Engineer: The target is a CheY-like chemotaxis protein from Sphingomicrobium: MPDDKRQKILVVEDEYLIALDITHTLEDAGFLVVGPHETVADSLEQLAEGMPDCAILDVQLDGEDIELVAVALTNNQVPIIFHSGHAKPSDLEQRFPGSYFCGKPCTPSHLIQTLRTAVSR

The starting nanobody, numbered sequentially along the chain, is: QVQLQESGGGVVGPGGSLRLACAFSGRISSDLTIAWFRQTPGEERDFVAAIYWSDGSTSYGDFVEGRFTITRDNAKNTVNLQMNFLKPEDTADYYCAALQINEAGILELYWGQGTQVTVSS

Folding the sequences together gives this model.
Amino acid sequence: MPDDKRQKILVVEDEYLIALDITHTLEDAGFLVVGPHETVADSLEQLAEGMPDCAILDVQLDGEDIELVAVALTNNQVPIIFHSGHAKPSDLEQRFPGSYFCGKPCTPSHLIQTLRTAVSR
Amino acid sequence: QVQLQESGGGVVGPGGSLRLACAFSGRISSDLTIAWFRQTPGEERDFVAAIYWSDGSTSYGDFVEGRFTITRDNAKNTVNLQMNFLKPEDTADYYCAALQINEAGILELYWGQGTQVTVSS
Repeated sequence: MPDDKRQKILVVEDEYLIALDITHTLEDAGFLVVGPHETVADSLEQLAEGMPDCAILDVQLDGEDIELVAVALTNNQVPIIFHSGHAKPSDLEQRFPGSYFCGKPCTPSHLIQTLRTAVSR
Repeated sequence: QVQLQESGGGVVGPGGSLRLACAFSGRISSDLTIAWFRQTPGEERDFVAAIYWSDGSTSYGDFVEGRFTITRDNAKNTVNLQMNFLKPEDTADYYCAALQINEAGILELYWGQGTQVTVSS
């Protein structure tokens, strides 16, 4: 389709090298990356322009609570993949049931498998 | 549409307190979230605090460290940010933001004009 039917994936990550790695992985798999954005404020402004098909959110976004972005996505029925370090995902599972998780470091194959599951539902 | 007006900014010494207010009006939905952000020149806006209309819950940026409290006065359509134990690094323009889903299911984001907080040495 000439109007680019690639699924749009929002990436919210404040570490540049990690954001570039995720972007490369997603583009190689045929996804369109929206962002990456480093802050809650920039992420919300992006969402106000239009919703993605899925979002990958860094749980540890440089001292900012990612909850505001996650709530906005959930209210618009956009699936979320939380990209977390060694922290347990149990609090996020309670706050955002039905979300997906990929630990840091998240392998390219695991990220893509998780993403394809999230967007197919 | 939502209109926002901040007030309460000013100059205070280290360790001092200020109380910011955000008055909002216009077409309000039940999923309204009011949040505070701050920005220093040349930097991105940082998340400070949010209060969620749906359940009254709150969240804070990590740098707040228990020093700020966000509250809502439903009768006056006002959200307040009580800031205690202010440090020079809290010097910034403070912006109120409103986030809601409109009747068409589209995310709306509104920004106030900002109020300056200066913590002088």

Analyst: All structures here are computer models, and every effect on binding is predicted from them rather than measured.

Engineer: What do Y52I, S59Y and G105D do in the first round?

Analyst: Together they are predicted to be strongly deleterious. In CDR2, Y52 rests against target L68 and V71 while S59 grazes D65 and E67; G105 in CDR3 brushes N76. The variant has no reliable pose, so the cause stays open.

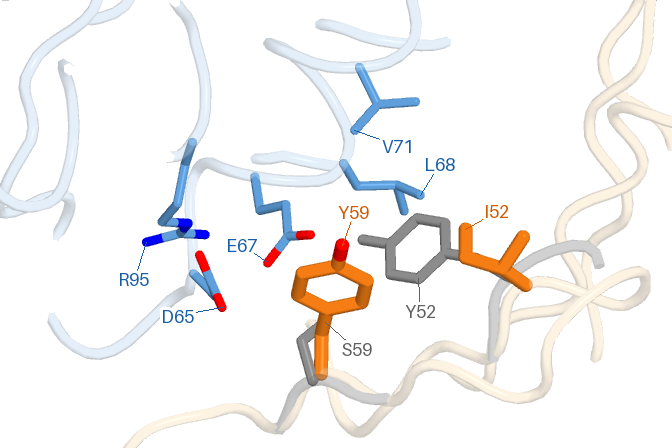
S59Y and Y52I on the earlier pose near target D65, E67, L68 and V71, with old side chains gray, new ones orange and target residues blue. Dashes in these pictures mark polar contacts in a single prediction; the text follows the consensus of the predictions, so the two can differ.

Engineer: What about D31N with L107F?

Analyst: The pair is predicted to be deleterious, and the nanobody docks differently. In CDR3, L107 lies against target L47, A48, M51 and A72, whereas F107 meets I18 and H83. CDR1 residue 31 trades a faint contact with target N75 for one with P108.

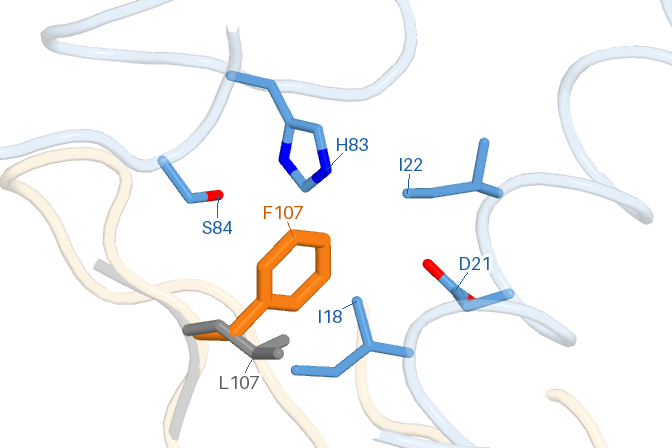
L107F by target I18 and H83, with the old binder laid onto the new pose.

Engineer: And L109V alone?

Analyst: That is predicted to be strongly deleterious. L109 in CDR3 leans on target L44 and E45, and with valine no dependable pose emerges. The shorter, beta-branched side chain probably cannot reach that helix as well.

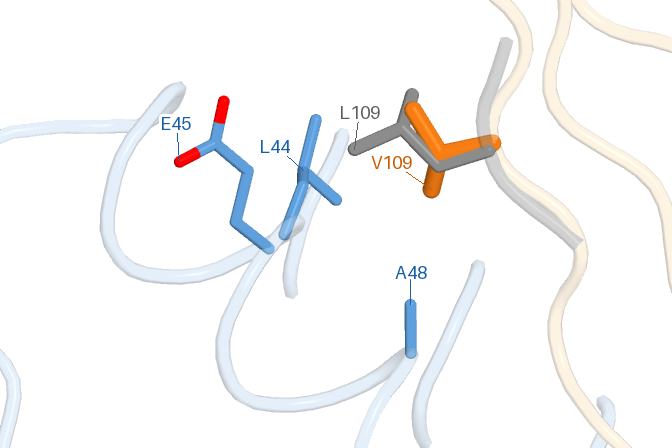
L109V beside target L44, E45 and A48.

Engineer: How does S59G fare?

Analyst: It is predicted to be beneficial and becomes the current lead. Serine grazes target D65 and E67, glycine only D65, and binder L99 loses contact with target L68. The contacts don't explain the gain, though glycine may relieve crowding or free the backbone.

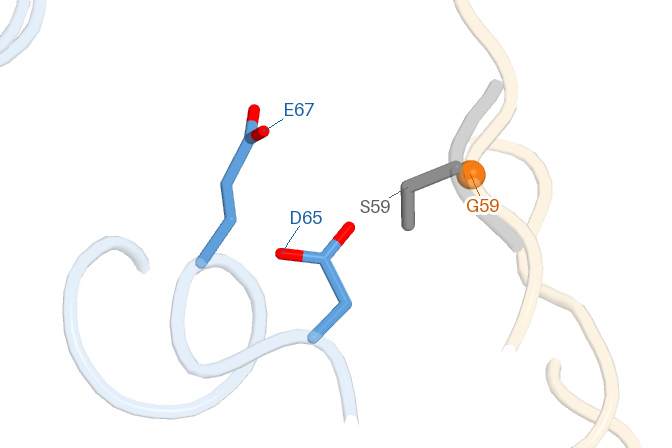
S59G near target D65 and E67.

Engineer: Suppose that lead takes I28T and L107F.

Analyst: The prediction is beneficial, and both carry forward. CDR1 residue 28 makes no lasting contact either way. In this background L107 touches target L47, M51 and A72, and F107 adds A48, plausibly filling the hydrophobic patch better. Credit can't be separated, and L107F's earlier showing suggests context matters.

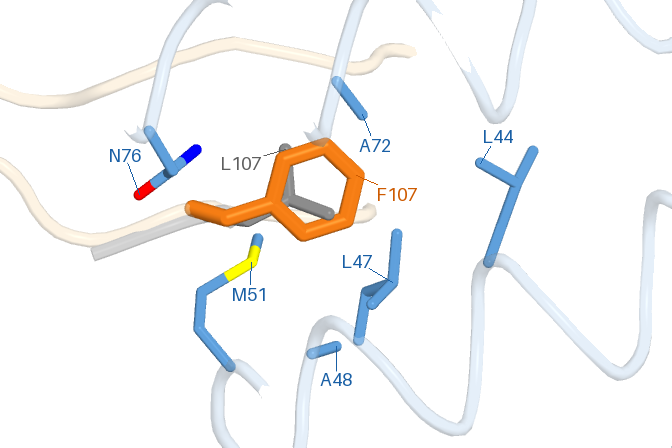
L107F among target L47, A48, M51 and A72.

Engineer: Next, A35T and Y52N?

Analyst: These are predicted to be strongly deleterious. CDR1 residue 35 only skims target L68, before and after. Y52 covers target E67, L68 and V71, which the small, polar asparagine abandons. A new salt bridge from binder R45 to target E45 evidently doesn't compensate.

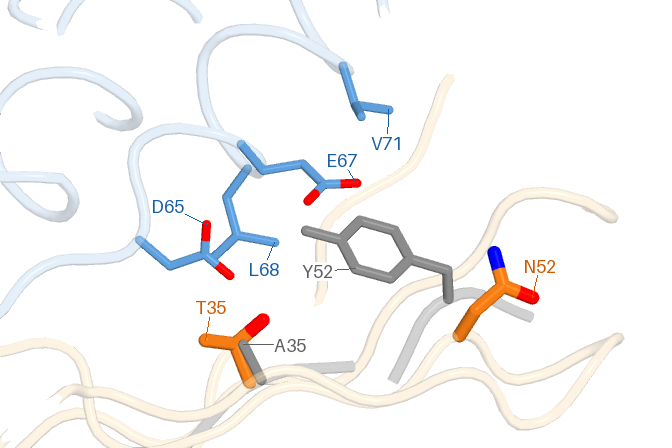
Y52N and A35T near target E67, L68 and V71.

Engineer: What comes of T33F, G59E and L99F?

Analyst: A deleterious effect is predicted. In CDR1, F33 presses on target L68 and V71, where threonine only brushed L68, and in CDR3, F99 adds L68 to its L44 contact. But binder Y52 loses L68 and V71, perhaps crowded out, and E59 brings negative charge beside target D65 and E67.

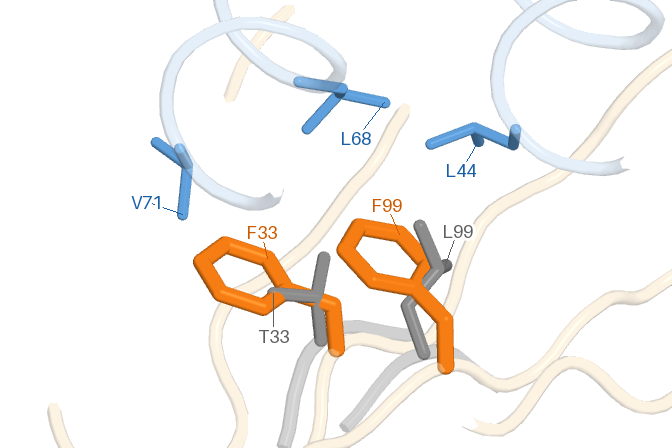
L99F and T33F with target L44, L68 and V71.

Engineer: Take W53L, L99M and I106Y.

Analyst: This trio is predicted to be beneficial and joins the current lead. Flexible M99 touches target L44 just as leucine does, while residues 53 in CDR2 and 106 in CDR3 have no consistent target contact in either form. These contacts don't account for the improvement.

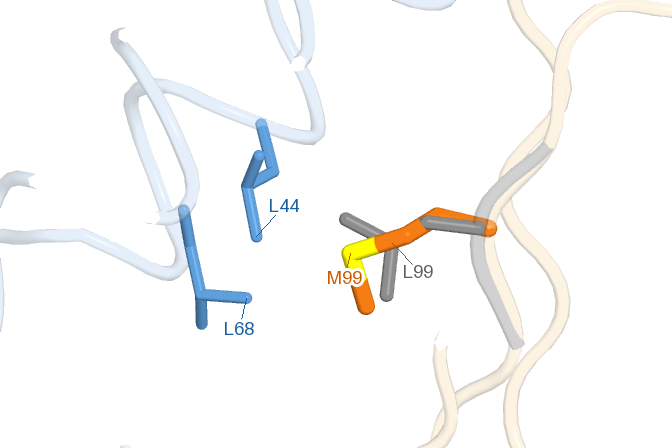
L99M beside target L44 and L68.

Engineer: Then D31E, Y52R and L109S?

Analyst: They are predicted to be strongly deleterious, leaving no credible pose. D31 merely brushes target N75, but Y52 now hydrogen-bonds to the backbone of target L68 and contacts L68 and V71, while L109 covers L44 and E45. Replacing those two hydrophobic contacts with polar residues is the likelier problem.

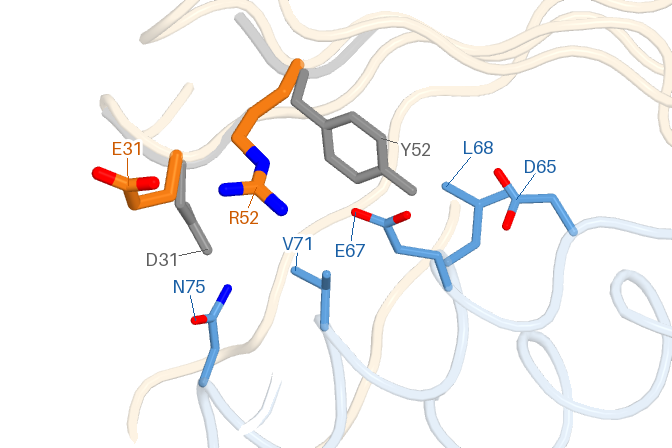
Y52R and D31E on the earlier pose, near target L68, V71 and N75.

Engineer: What does F107Y do by itself?

Analyst: The added hydroxyl is predicted to be strongly deleterious. F107 nestles among target L44, L47, A48, M51 and A72, yet the tyrosine variant finds no convincing pose. That nonpolar patch may offer the hydroxyl neither room nor a partner.

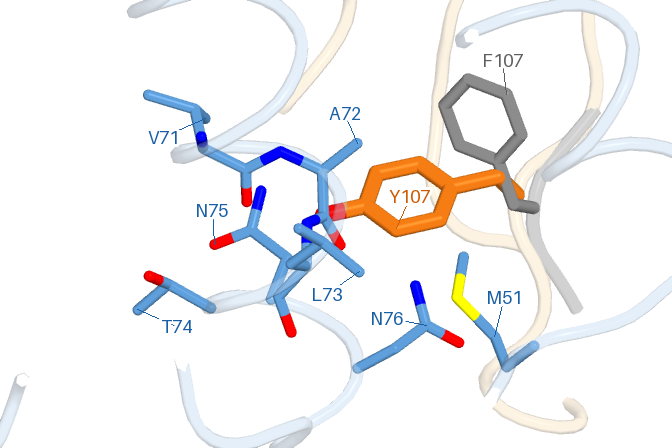
F107Y on the earlier pose, near target M51, A72 and N76.

Engineer: And Y52W?

Analyst: It is predicted to be strongly deleterious too, with no reliable pose. Aromatic character alone seems insufficient: tryptophan is bulkier and places its donor differently, so it may not match tyrosine's hydrogen bond and fit against target L68 and V71.

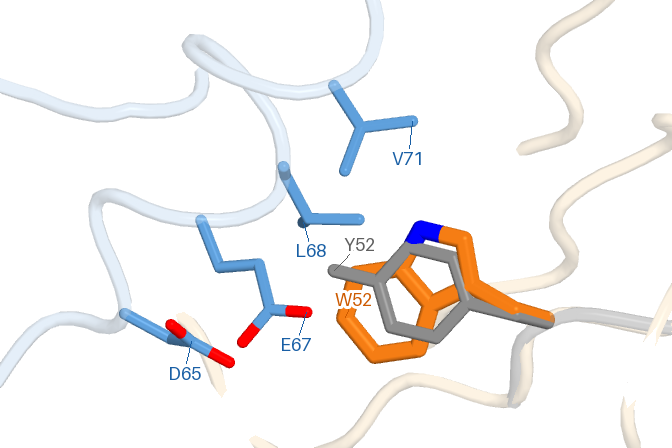
Y52W on the earlier pose, beside target L68 and V71.

Engineer: How about G59R with L109F?

Analyst: The combination is predicted to be strongly deleterious, and the pose shifts. Residue 59 leaves target D65 for a salt bridge with E27, and residue 109 leaves L44 and E45 for L17 and I18. The larger side chains may not fit the original site.

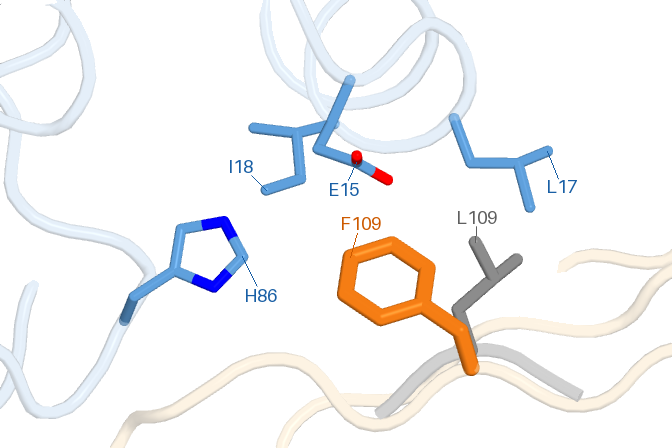
L109F near target L17 and I18, with the old binder laid onto the new pose.

Engineer: What happens with T33I, F107L and L109G?

Analyst: The predicted effect is strongly deleterious, and no trustworthy pose remains. T33 only skims target L68, but the other substitutions shrink the side chain at target M51 and A72 and remove the one covering L44 and E45, probably weakening CDR3's grip.

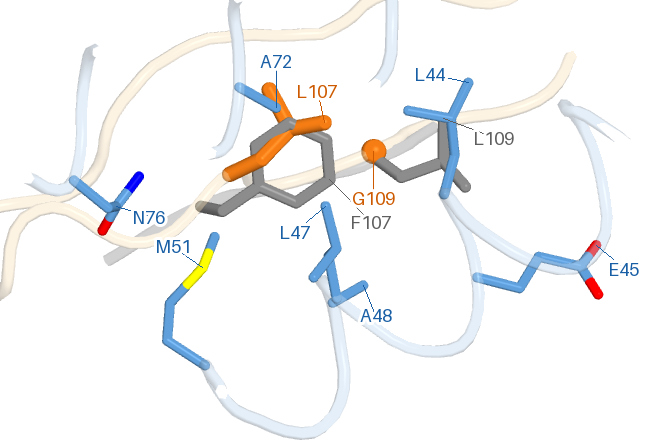
F107L and L109G on the earlier pose, near target L44, E45, M51 and A72.

Engineer: And M99W paired with F107L?

Analyst: That is predicted to be deleterious. W99 reaches target L68 as well as L44, and binder G105 gains a backbone hydrogen bond to target N76. However, L107 gives up L44 and A72, and binder I101 loses target N75. The losses apparently outweigh the gains.

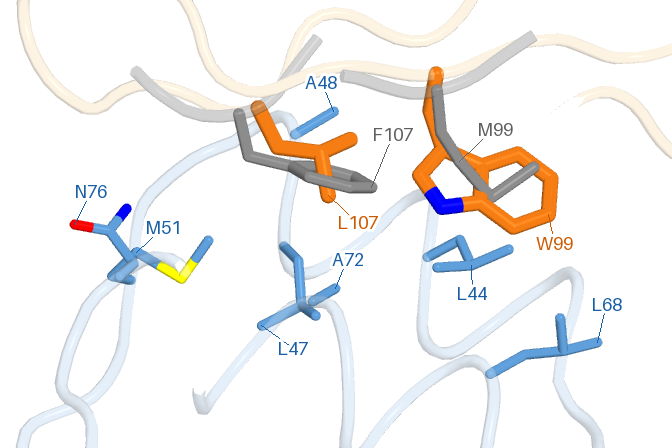
F107L and M99W among target L44, M51, L68 and A72.

Engineer: What of Y52N with G105Q?

Analyst: Here the prediction is deleterious. Q105 brushes target N76 much as glycine does. N52 loses tyrosine's hold on target L68 and V71, and framework F47 loses its backbone hydrogen bond and packing with target E64, suggesting loosening beyond CDR2.

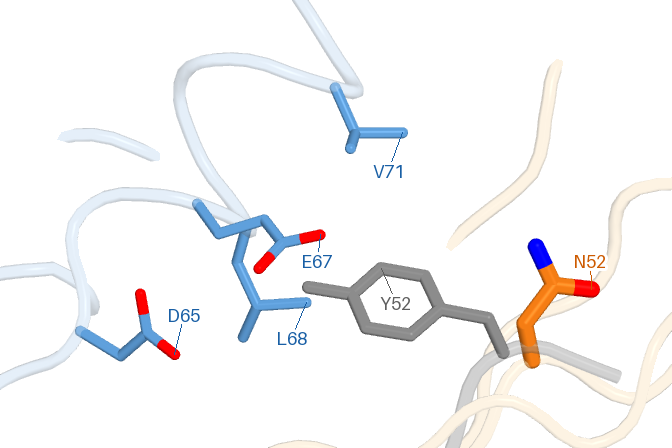
Y52N near target L68 and V71.

Engineer: How do A50F, I101L and F107M turn out?

Analyst: They are predicted to be deleterious. In CDR2, F50 adds target E67 to alanine's L68 contact. In CDR3, L101 only grazes target N75 and N76, where isoleucine sits firmly on N75, and M107 loses M51 and A72. Methionine may cover that patch less well than a flat ring.

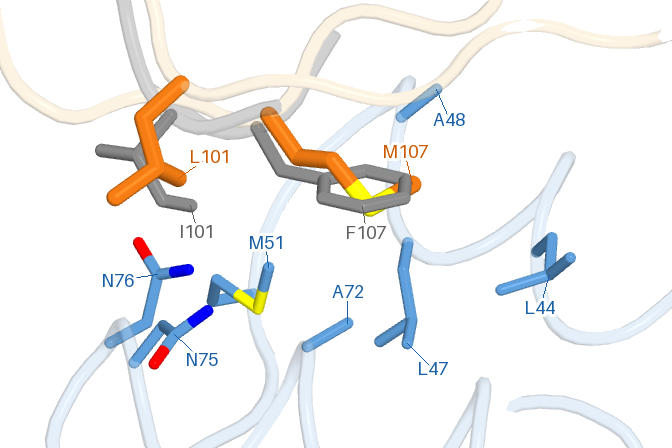
F107M and I101L near target M51, A72 and N75.

Engineer: And T33V, A50G and G59F?

Analyst: This set is predicted to be strongly deleterious. V33 still just skims target L68, and F59 moves from glycine's faint D65 contact onto E67. G50 loses alanine's contact with L68, as does binder Y52, so exposing that leucine may be the cost.

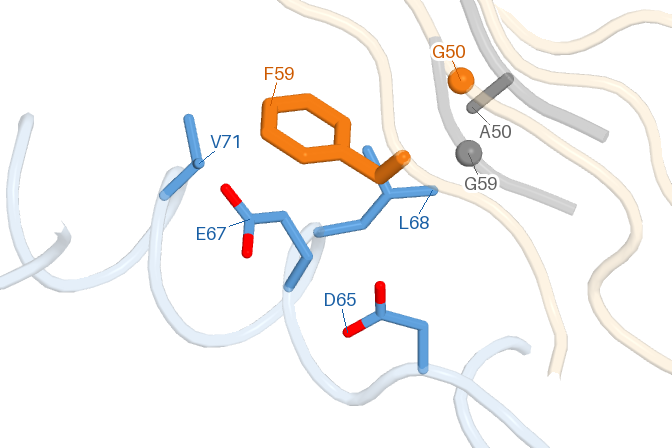
G59F and A50G near target D65, E67 and L68.

Engineer: Which design comes out best overall?

Analyst: The one carrying I28T, W53L, S59G, L99M, I106Y and L107F. It is predicted to bind far better than the start, with moderate confidence in its interface: QVQLQESGGGVVGPGGSLRLACAFSGRTSSDLTIAWFRQTPGEERDFVAAIYLSDGSTGYGDFVEGRFTITRDNAKNTVNLQMNFLKPEDTADYYCAAMQINEAGYFELYWGQGTQVTVSS

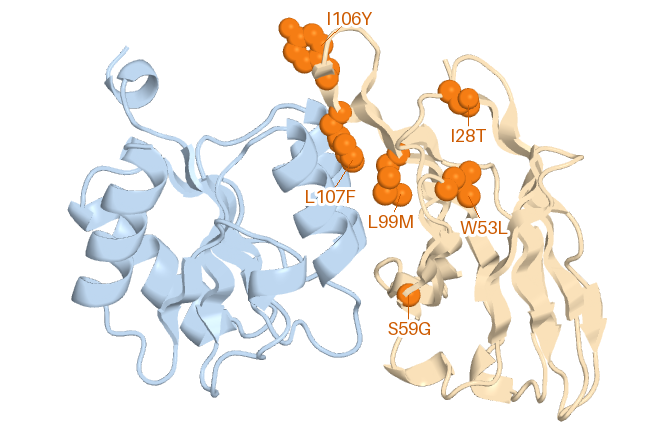
The final complex, with the target pale blue, the binder pale orange and side chains that differ from the start as orange spheres.

Engineer: So what does this target want from a binder?

Analyst: The predictions favor closely fitted hydrophobic cover of its helices. That means phenylalanine at binder 107 against target L44, L47, A48, M51 and A72, leucine at 109 against L44 and E45, and tyrosine at 52 against L68 and V71. They also favor glycine at 59. Binder A50, M99 and I101 add contacts with target L68, L44 and N75 respectively, though none is tested alone.

The framework carries the rest: binder F37 meets target V40 and A41, while binder F47, D62 and W111 hydrogen-bond to target E64, G63 and E45 respectively. Binder E44 and D46 sit near like charges, with untested consequences.

The predictions argue against replacing Y52 or L109, or adding a hydroxyl at 107. Bulk or charge at 59 and aromatics at 99 also look unfavorable, though they appear only alongside other substitutions.